The target is small ribosomal subunit protein uS5 from Chloroflexota.

Target sequence: MVNFDKRNNNEGRQRRGRGNRRRQQMDEDEGPSLIERVVKIRRVSKVVKGGRNLSFNAMVVVGDGNGNVGADLGSASTVPDAIRKATVNAKKTMKHVVLNQDTLTHESVERFSGARVLLRPAAPGTGVIAGGGVRAVMEAVGVKDVLSKTFGSHNTINIVKCTLKAMYAMRDPKTEFNRRRQLSTNNNDSEATV

Starting antibody Fv, with heavy (HC) and light (LC) chains each numbered sequentially: VH: EVQLVESGGGLVKPGGSLRLSCAASGYTITSHNIHWVRQAPGKGLEWIGYIIPSNGYTHYNEKFKTRFTISVDKAKNSAYLQMNSLRAEDTAVYYCTRLISLLRAFAYWGQGTLVTVSS VL: DIQMTQSPSSLSASVGDRVTITCRASEDILLRLAWYQQKPGKVPKLLIYDASSLHTGVPSRFSGTGSGTDYTLTISSLQPEDVATYFCQQSNAQSRTFGQGTKLEIK

In silico complex, binder last:
């Protein structure tokens, strides 16, 4: 529990919602430890009857550095709350991505809402050659060597979503090789001629 | 009560190696990331790196990446900093520290262990 | 890495003075900034997180502000026990970085 109150016991309770003042309980994080990267914060002004409502949107990328990665948005009246909601939401979206040690298994190209992202495996020591949105996803998933290029949309949120789409399409070369051999065996007469 | 206690510091000659320990109590070490930070005498704080104890993922300050290794032993509820090829400039107090994830800030610090690298 | 530059490197002030310490990041850190106090011979203590949020038990004379690349720690009325070195630290990137520190003394 985050305690916003400044406390002076001599003045009683009137200034604060009090937690355990004699003994602080400091464990606010009950879930697994993750890599978390805030990639975008937007201040949103909505016009309503009688004026404006101000809120914040945050986009957060999360991952375990070992193939599991997700991202999502959160909205709240304060930045810390928007980030916290985005983090919770992003954790729910986490999926496993098949990797080749510190790099990708194969080249991938995907599109999302006008953004287009190309990802290519890279040799050890290359580093993450990527702009901010792509880089955030690579860090969270545990990719250390990758080449990337973005086209079209400059929108960081769309770039992150597009990058995740490209990552989630990754397949294990060994599994793909065996699957193609089984399909070839089953259809070797007809698919070979077309 | 969450506590972190560093140990294993001492005098070592240049080129030598040393392993520091960080014993955690009051919580299970796999529930939070462990960071290492150092402070040379009279100098500022320098972040070394961290580990995600549940899966072994590590990330390092590039300055230390080739010489320092962070690990955990879940059974002993402890983290370690292996330091190789030590130099005089590695003389410092070494801290292990833990975030409170909601705060994204280092709230729990050990008392530190002194490493002196000298001929 | 994101570089953090504190200013000044040291200062002296009288009890009751308003003190400000600044911290500049080499890039936007999206409010992901903490302030720490380290009294002589002691371990660092968290003062402020998320640029402006006061950690539990920290006196209300401490405050933080800023956005983007520029952040400020303020002590509204300096007390004798505030003699310490103060550090900023960004947590926007996976690689954490600290400012060089600001040594605060009483005149």
């Amino acid at each position: 529990m985050v305690n916003f109150d400044k406390r002076n016991n001599n003045e009683g309770r009137q200034r604060r919602g009090r937690g355990n003042r004699r003994r602080q309980q400091m464990d606010e994080d009950e879930g697994p430890s993750l890599i978390e990267r805030v990639v975008k914060i937007r201040r949103v002004s909505k016009v309503v009857k009688g004026g404006r409502n101000l809120s914040f949107n945050a986009m957060v990328v999360v991952g375990d550095g070992n193939g599991n990665v997700g991202a999502d948005l959160g909205s709240a009246s304060t930045v810390p709350d928007a980030i916290r909601k985005a983090t919770v939401n992003a954790k729910k979206t986490m999926k496993h991505v098949v990797l080749n040690q510190d790099t990708l298994t194969h080249e991938s190209v995907e599109r999302f809402s006008g953004a287009r992202v190309l990802l290519r495996p890279a040799a050890p020591g290359t580093g993450v050659i990527a702009g901010g949105g792509v880089r955030a996803v690579m860090e969270a998933v545990g990719v250390k060597d990758v080449l990337s290029k973005t086209f079209g949309s400059h929108n960081t949120i769309n770039i992150v979503k597009c990058t995740l789409k490209a990552m989630y399409a990754m397949r294990d070369p060994k599994t793909e090789f065996n699957r193609r051999r089984q399909l070839s065996t089953n259809n070797n007469d007809s698919e070979a001629t077309v | 009560e969450v506590q972190l206690v560093e140990s294993g510091g001492g005098l070592v000659k240049p080129g030598g190696s040393l392993r520091l320990s960080c014993a955690a109590s009051g919580y299970t070490i796999t529930s939070h990331n462990i960071h290492w930070v150092r402070q040379a005498p009279g100098k500022g704080l320098e972040w070394i790196g961290y580990i995600i104890p549940s899966n072994g993922y590590t990330h390092y300050n590039e300055k230390f990446k080739t010489r320092f290794t962070i690990s955990v032993d879940k059974a002993k509820n402890s983290a370690y900093l292996q330091m190789n090829s030590l130099r005089a400039e590695d003389t410092a107090v070494y801290y292990c520290t833990r975030l409170i994830s909601l705060l994204r800030a280092f709230a729990y610090w050990g008392q530190g262990t002194l490493v002196t690298v000298s001929s | 890495d994101i570089q953090m530059t504190q200013s000044p490197s040291s200062l002296s002030a009288s009890v009751g003075d308003r003190v400000t310490i600044t911290c500049r990041a080499s890039e936007d850190i999206l409010l992901r900034l903490a302030w720490y106090q380290q009294k002589p011979g002691k371990v660092p203590k968290l003062l402020i997180y998320d640029a402006s949020s006061l950690h539990t038990g920290v006196p209300s004379r401490f405050s933080g502000t800023g956005s983007g690349t520029d952040y400020t720690l303020t002590i509204s009325s300096l007390q004798p026990e505030d003699v310490a070195t103060y550090f900023c630290q960004q947590s926007n990137a996976q690689s954490r970085t600290f400012g060089q520190g600001t040594k605060l003394e009483i005149k």

Binding has not been measured, and every structure and outcome here is a computed prediction.

## Trial 1: HC 57 and 101

What happens with HC Y57T/S101H, which removes a ring from CDR-H2 and adds one to CDR-H3?

Prediction: The modelled interface deteriorates sharply, and the starting design remains the reference. HC Tyr57 lies against target Ile35 and Gly65, while HC Ser101 just grazes target Glu36. The variant cannot be placed reliably. Threonine may be too short to replace the ring, or histidine too bulky for its site.

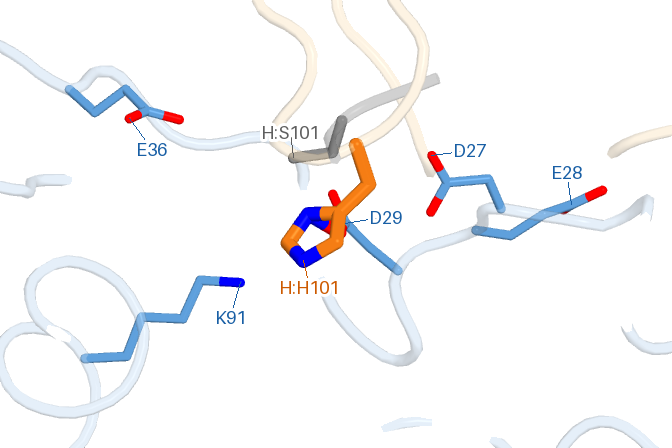
HC S101H near target Asp27, Glu28 and Glu36, with the old side chain gray, the new one orange and target residues blue. Each close-up shows one of several predicted models, with close polar atoms joined by dashes; the text follows the consensus of the predictions, so the two can differ.

## Trial 2: HC 100 and 102

Does side-chain branching matter in CDR-H3, where HC I100L/L102I exchanges two isomers?

Prediction: The pair is predicted to be neutral and is not kept. HC position 100 gives up its packing against target Met26, and HC Ile102 only brushes target Asp27 and Arg84, whereas leucine rests against that arginine. HC Arg104 also loses its hydrogen bond to target Thr87. These contacts may therefore contribute little.

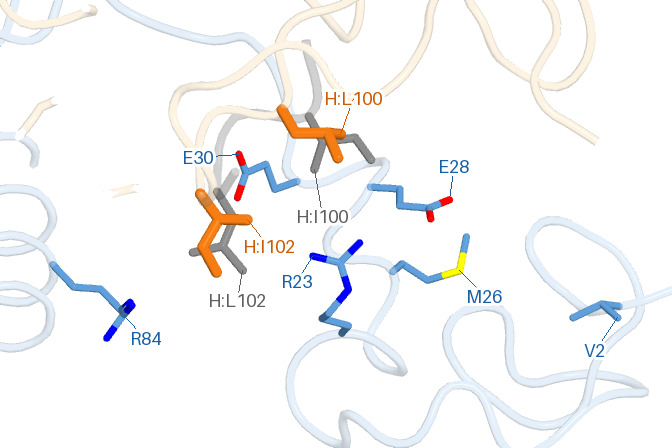
HC I100L/L102I with target Met26, Glu28 and Arg84.

## Trial 3: HC 32 and 56

How does HC H32Y/G56D fare, with a larger ring in CDR-H1 and an acid in CDR-H2?

Prediction: It ranks about level with the reference, which stays. The pose shifts, and the hydrogen bond from the HC His32 backbone to target Ser33 gives way to a light touch between tyrosine and target Glu30. HC position 56 makes no lasting contact as either residue.

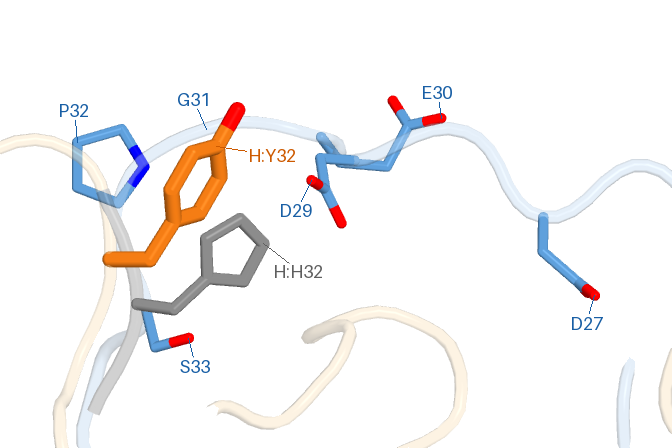
HC H32Y beside the target loop from Asp29 to Ser33.

## Trial 4: Position 50 in both chains

What follows from HC Y50N in CDR-H2 together with LC D50P in CDR-L2?

Prediction: A large loss is predicted, and both swaps are dropped. HC Tyr50 only skims target Ile35, as LC Asp50 does target Pro80, yet the variant has no dependable pose. Such faint contacts do not explain the result. Removing a ring or constraining the backbone with proline could disturb the loops themselves.

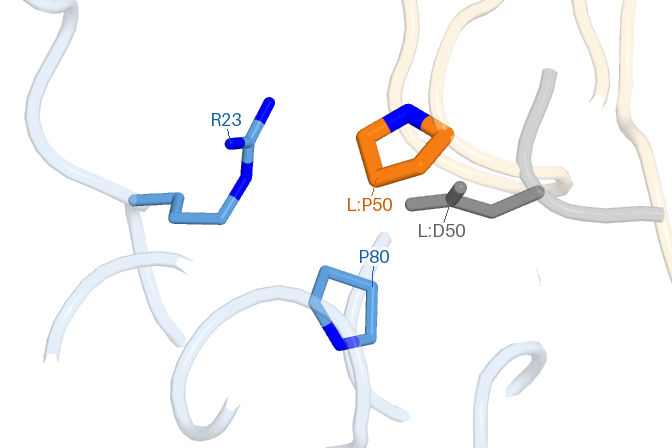
LC D50P with target Arg23 and Pro80.

## Trial 5: HC 101 and 107

What if two small CDR-H3 residues grow, through HC S101N/A107L?

Prediction: The design ranks far lower, so the reference holds. HC Ser101 has only a glancing contact with target Glu36, HC Ala107 has no steady partner, and the variant's placement is uncertain. Both larger replacements for HC Ser101 accompany large losses, suggesting limited room, although neither is tested alone.

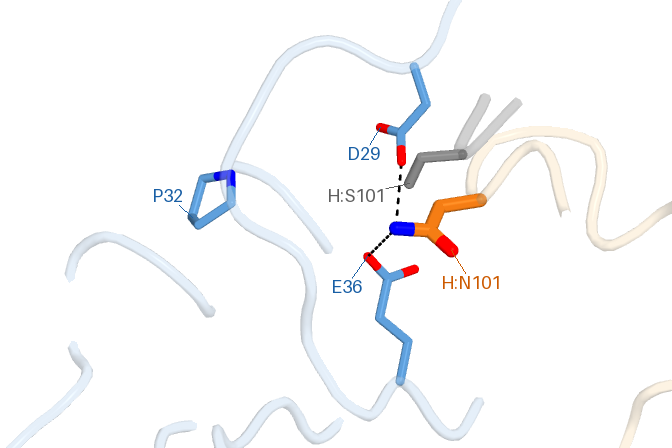
HC S101N with target Asp29, Pro32 and Glu36.

## Trial 6: HC 31 and 32, LC 53

What do HC S31K/H32Y in CDR-H1 and LC S53Y in CDR-L2 do together?

Prediction: Predicted affinity increases, and all three swaps enter the reference. LC Ser53 has no steady contact, but tyrosine covers target Thr78, Val79 and Pro80 and hydrogen bonds to the Val79 backbone. In the shifted pose, LC Asp50 also settles against target Pro80.

HC Lys31 keeps the backbone bond to target Ser33, while HC Tyr32 trades its own for faint contacts. LC Tyr53 is a plausible contributor, since its ring and hydroxyl suit the nonpolar side chains and exposed backbone at the start of a helix, but this trial does not isolate it.

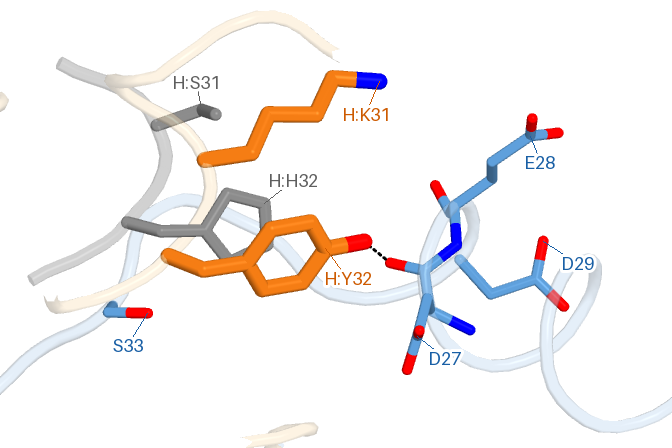
HC S31K/H32Y with target Asp27, Glu28, Asp29 and Ser33.

## Trial 7: LC 31 and 92

How does the interface respond to positive charges in CDR-L1 and CDR-L3, from LC L31K/N92R?

Prediction: The pair is predicted to be strongly deleterious and is discarded. In the reference, LC Leu31 meets target Ile41, and the LC Asn92 backbone bonds to target Arg37. No reliable pose emerges afterward. Lysine may suit the hydrophobic spot poorly, and the new arginine may repel the target's.

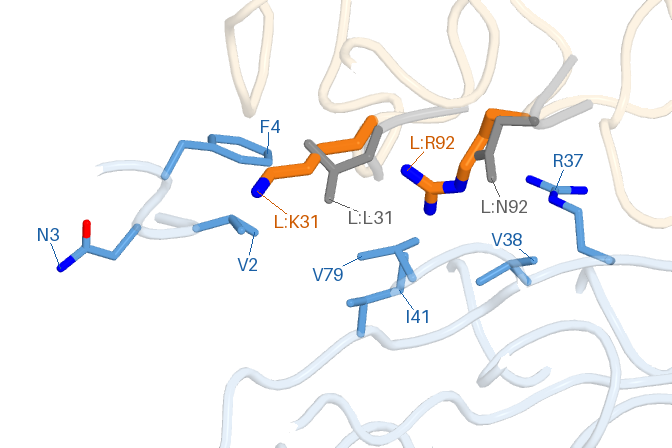
LC L31K/N92R, laid onto the reference pose, with target Arg37, Val38, Ile41 and Val79.

## Trial 8: HC 102, LC 53

Suppose CDR-H3 gains a tyrosine through HC L102Y while CDR-L2 gives one up through LC Y53G. What then?

Prediction: Predicted affinity decreases steeply, leaving the reference in place. Glycine loses the packing on target Thr78 to Pro80 and the hydrogen bond there. As the pose moves, the snug fit of HC Leu102 against target Met26 and Arg84 becomes a scatter of light tyrosine contacts. Either swap could be responsible.

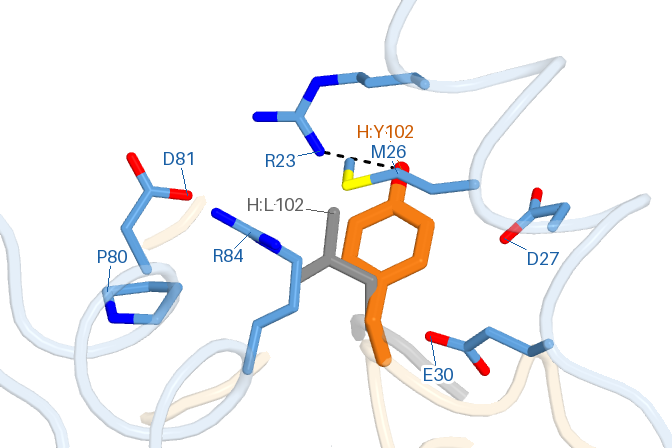
HC L102Y with target Arg23, Met26, Asp27, Glu30 and Arg84.

## Trial 9: HC 52, LC 56

Where does HC I52F, an aromatic swap in CDR-H2, rank when paired with LC T56S in CDR-L2?

Prediction: It ranks lower and is not adopted. HC Ile52 packs against target Leu34, and phenylalanine reaches target Ser33 and Asp64 as well. HC Arg104 gains a bond to the target Glu36 backbone, while LC position 56 stays unengaged. The added contacts do not explain the loss, though the ring may force a less favorable pose.

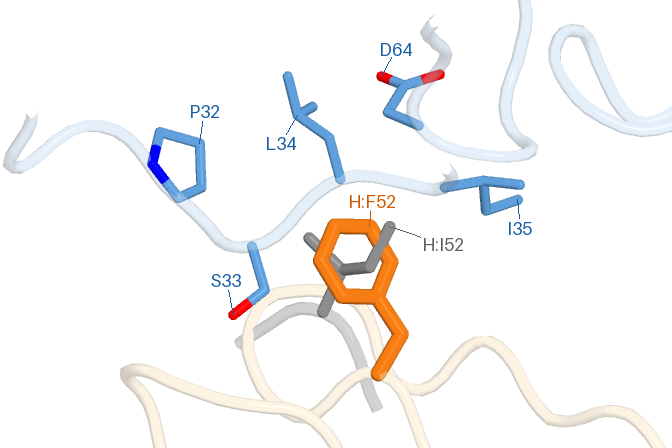
HC I52F with target Ser33, Leu34, Ile35 and Asp64.

## Trial 10: HC 55, LC 32

What comes of placing rings in CDR-H2 and CDR-L1 with HC N55H and LC R32W?

Prediction: The result is a large predicted loss, and the reference is unchanged. HC Asn55 hydrogen bonds to the target Asp64 backbone, and LC Arg32 lies along target Val38 and Ile83. The variant finds no convincing pose. Histidine may miss the bond's geometry, and rigid tryptophan may not fit where flexible arginine does.

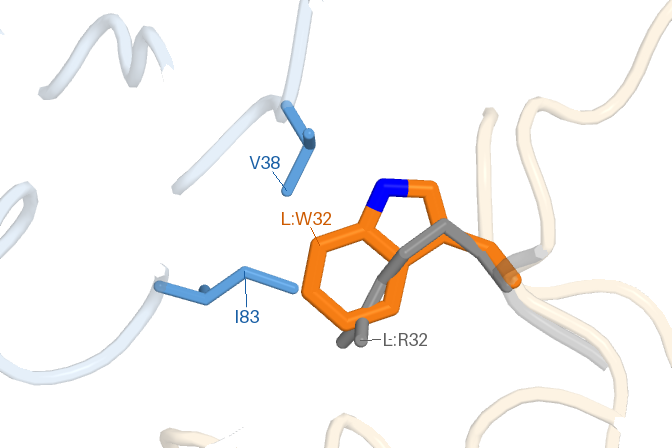
LC R32W, laid onto the reference pose, with target Val38 and Ile83.

## Trial 11: HC 30, LC 94

What is the effect of HC T30V in CDR-H1 with LC Q94K in CDR-L3?

Prediction: The modelled interface deteriorates greatly, so neither swap is kept. Valine loses the slight contact of HC Thr30 with target Pro32, while LC Lys94 leans on target Ile35 as glutamine does. The pose shifts, and HC Tyr108 gains a hydrogen bond to target Asp27. These modest changes leave the size of the loss unexplained.

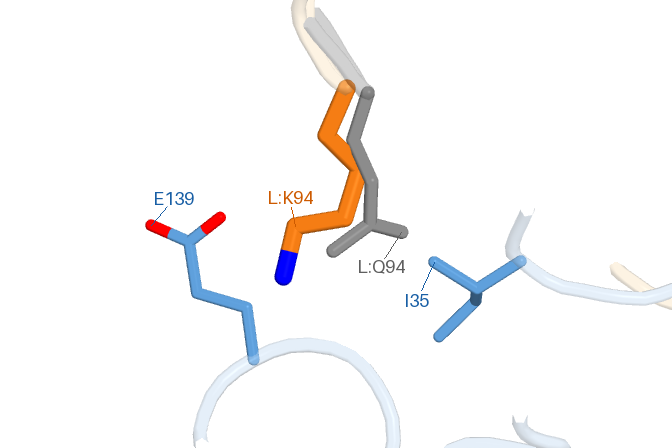
LC Q94K with target Ile35 and Glu139.

## Trial 12: HC 52, LC 53

How does HC I52F behave alongside LC Y53S, which restores the original CDR-L2 serine?

Prediction: This combination ranks far lower and is set aside. In the reference, HC Ile52 meets target Leu34 and LC Tyr53 covers target Thr78 to Pro80. The variant has no trustworthy pose. Phenylalanine accompanies a smaller loss in trial 9, where the tyrosine is present, which suggests that LC Tyr53 helps anchor this design.

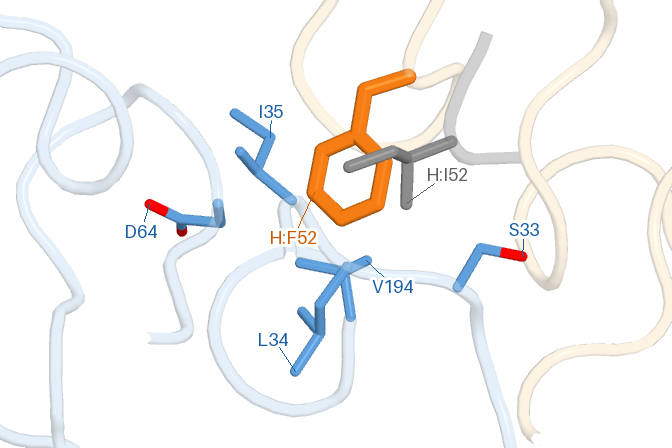
HC I52F with target Ser33, Leu34, Ile35 and Asp64.

## Trial 13: HC 104 and 108, LC 53

What happens when HC R104F/Y108L takes an arginine out of CDR-H3 and LC Y53R puts one into CDR-L2?

Prediction: The set is predicted to be deleterious, and the reference stands. HC Phe104 contacts target Glu36 and Ile83 but cannot form arginine's salt bridge with the glutamate. LC Arg53 retains only the packing on target Pro80, and HC position 108 has no steady contact either way. Both the missing bridge and the lost tyrosine contacts may matter.

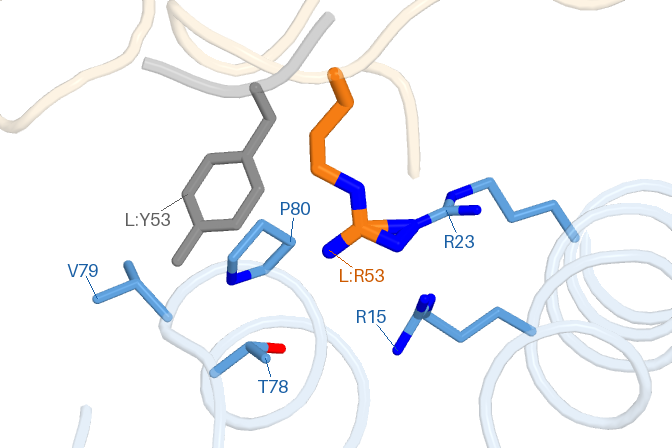
LC Y53R with target Thr78, Val79 and Pro80.

## Trial 14: HC 32, LC 92

What about a larger ring in CDR-H1 and a longer amide in CDR-L3, through HC Y32W and LC N92Q?

Prediction: The modelled interface improves, and this design becomes the reference. Where HC Tyr32 only brushes the target, tryptophan rests on target Asp27, Gly31 and Pro32. LC Gln92 keeps the backbone bond to target Arg37 and adds a hydrogen bond to the target Val38 backbone. The pose shifts, taking HC Leu102 off target Arg84.

A broad ring may suit the glycine and proline surface, and the longer amide may reach the strand more easily. The credit cannot be divided between them.

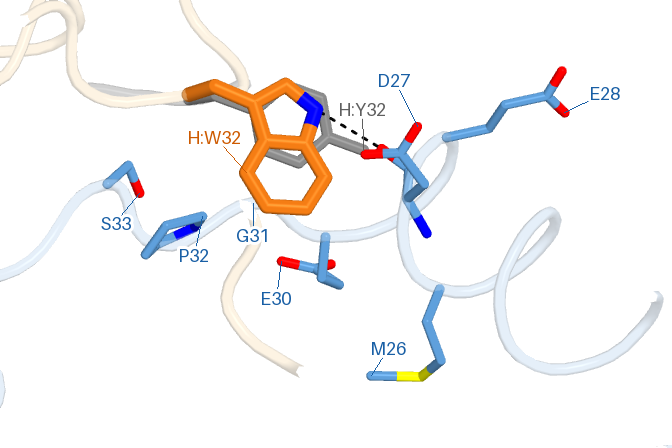
HC Y32W with target Asp27, Gly31 and Pro32.

## Trial 15: HC 50 and 54

How does CDR-H2 take a proline and an acid, as HC Y50P/S54D?

Prediction: Predicted affinity decreases sharply, and the pair is dropped. Proline loses the faint contact with target Ile35, and HC position 54 grazes target Pro32 instead of Ser33. In the altered pose, HC Asn33 and Ile52 lose contacts with target Leu34, and LC Tyr49 leaves target Pro80, though LC Leu31 gains target Val79. Such widespread changes suggest a distorted loop.

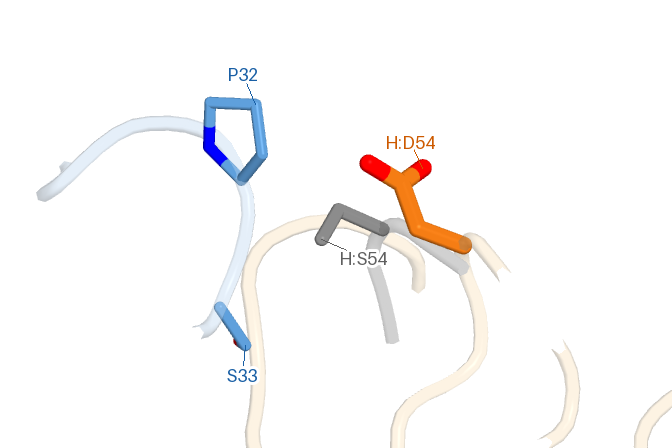
HC S54D with target Pro32 and Ser33.

## Trial 16: HC 52 and 106

What results from HC I52L/F106E, which moves a branch in CDR-H2 and replaces a CDR-H3 ring with an acid?

Prediction: The pair brings a predicted gain and joins the reference. HC Ile52 contacts target Ser33 and Leu34, whereas leucine fits against target Leu34, Ile35 and Asp64. As the pose adjusts, HC Thr30 bonds backbone to backbone with target Ser33, HC Lys31 bonds to the target Asp29 backbone, and HC Ser54 meets target Pro32.

Leucine may fit here without phenylalanine's bulk. HC position 106 has no steady target contact before or after, but it could contribute by reshaping CDR-H3.

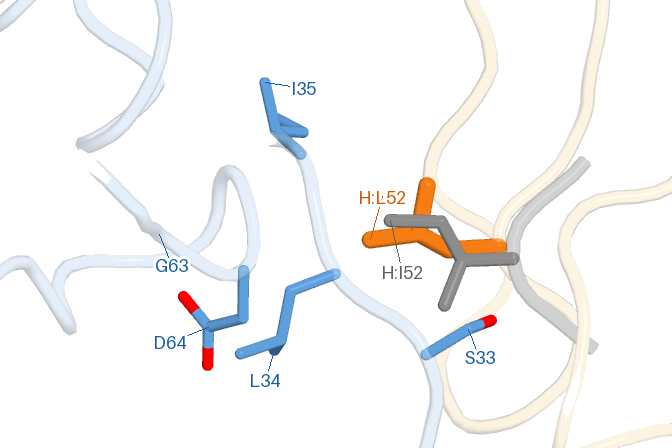
HC I52L with target Ser33, Leu34, Ile35 and Asp64.

## Trial 17: HC 53, 103 and 104

What does HC P53T/L103E/R104K do by removing a CDR-H2 proline and altering the charges in CDR-H3?

Prediction: Predicted affinity is essentially unchanged, so the reference stays. HC Thr53 turns a slight contact with target Ser33 into a backbone hydrogen bond, while HC Asn33 loses one. HC Leu103 packs against target Glu28, Arg84 and Thr87; glutamate keeps contact with the last two and forms a salt bridge with target Lys91, but sits near the like charge of target Glu36. HC Lys104 touches target Asp29 without arginine's salt bridge. Gains and losses appear to cancel.

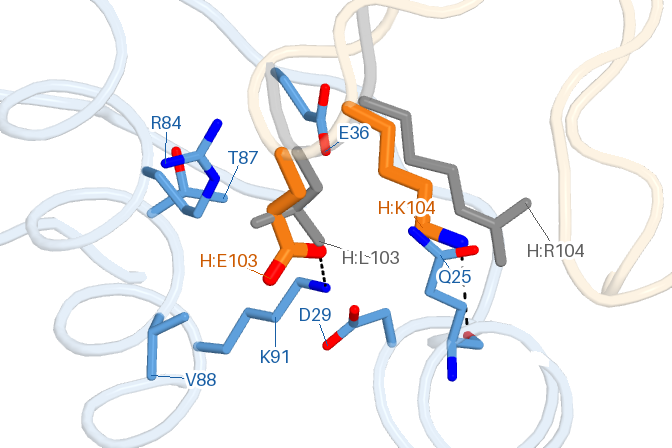
HC L103E/R104K with target Asp29, Glu36, Arg84, Thr87 and Lys91.

## What the target favors

The best design comes from trial 16 and ranks far higher than the start, with a confidently modelled interface. It carries HC S31K/H32W/I52L/F106E and LC S53Y/N92Q.

Final sequence: VH: EVQLVESGGGLVKPGGSLRLSCAASGYTITKWNIHWVRQAPGKGLEWIGYILPSNGYTHYNEKFKTRFTISVDKAKNSAYLQMNSLRAEDTAVYYCTRLISLLRAEAYWGQGTLVTVSS VL: DIQMTQSPSSLSASVGDRVTITCRASEDILLRLAWYQQKPGKVPKLLIYDASYLHTGVPSRFSGTGSGTDYTLTISSLQPEDVATYFCQQSQAQSRTFGQGTKLEIK

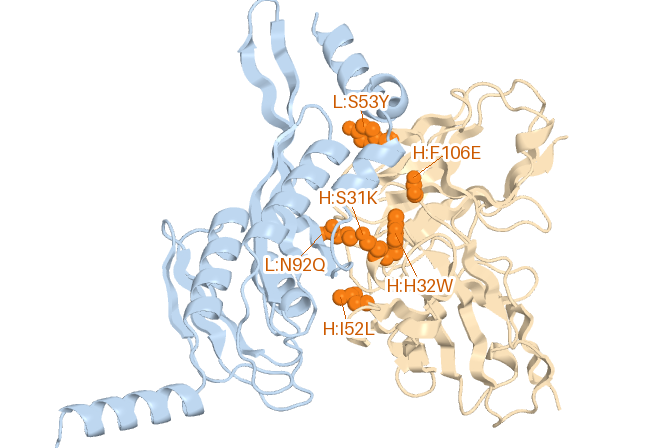
The final complex, with the target pale blue, the binder pale orange and side chains that differ from the start as orange spheres.

Along target Asp29 to Ile35 and the nearby Asp64 and Gly65, the predictions favor backbone hydrogen bonds supported by close packing. HC Thr30, Lys31, Asn33 and Asn55 supply the bonds, while aliphatic HC Leu52 and aromatic HC Tyr57 supply the packing. HC Trp32 arrives with a gain, although it is not among the final pose's main contacts.

In CDR-H3, the favored design sets hydrophobic HC Leu102 against target Glu36, Val38, Val60, Ile83 and Thr87, with HC Leu103 alongside and positive HC Arg104 paired with target Asp29. On the light chain, the predictions favor tyrosine at 53 over target Thr78 to Pro80, a neutral amide at 92 reaching the target Val38 backbone, and leucines at 30 and 31 against target Val38, Val39, Ile41 and Val79.

Because the swaps come in groups, the warnings are tentative. The predictions disfavor replacing LC Tyr53 or HC Tyr57, enlarging HC Ser101, putting proline at position 50 of either chain, adding positive charge at LC 31, 92 or 94, and introducing rings at HC 52, 55, 102 or 104 or at LC 32.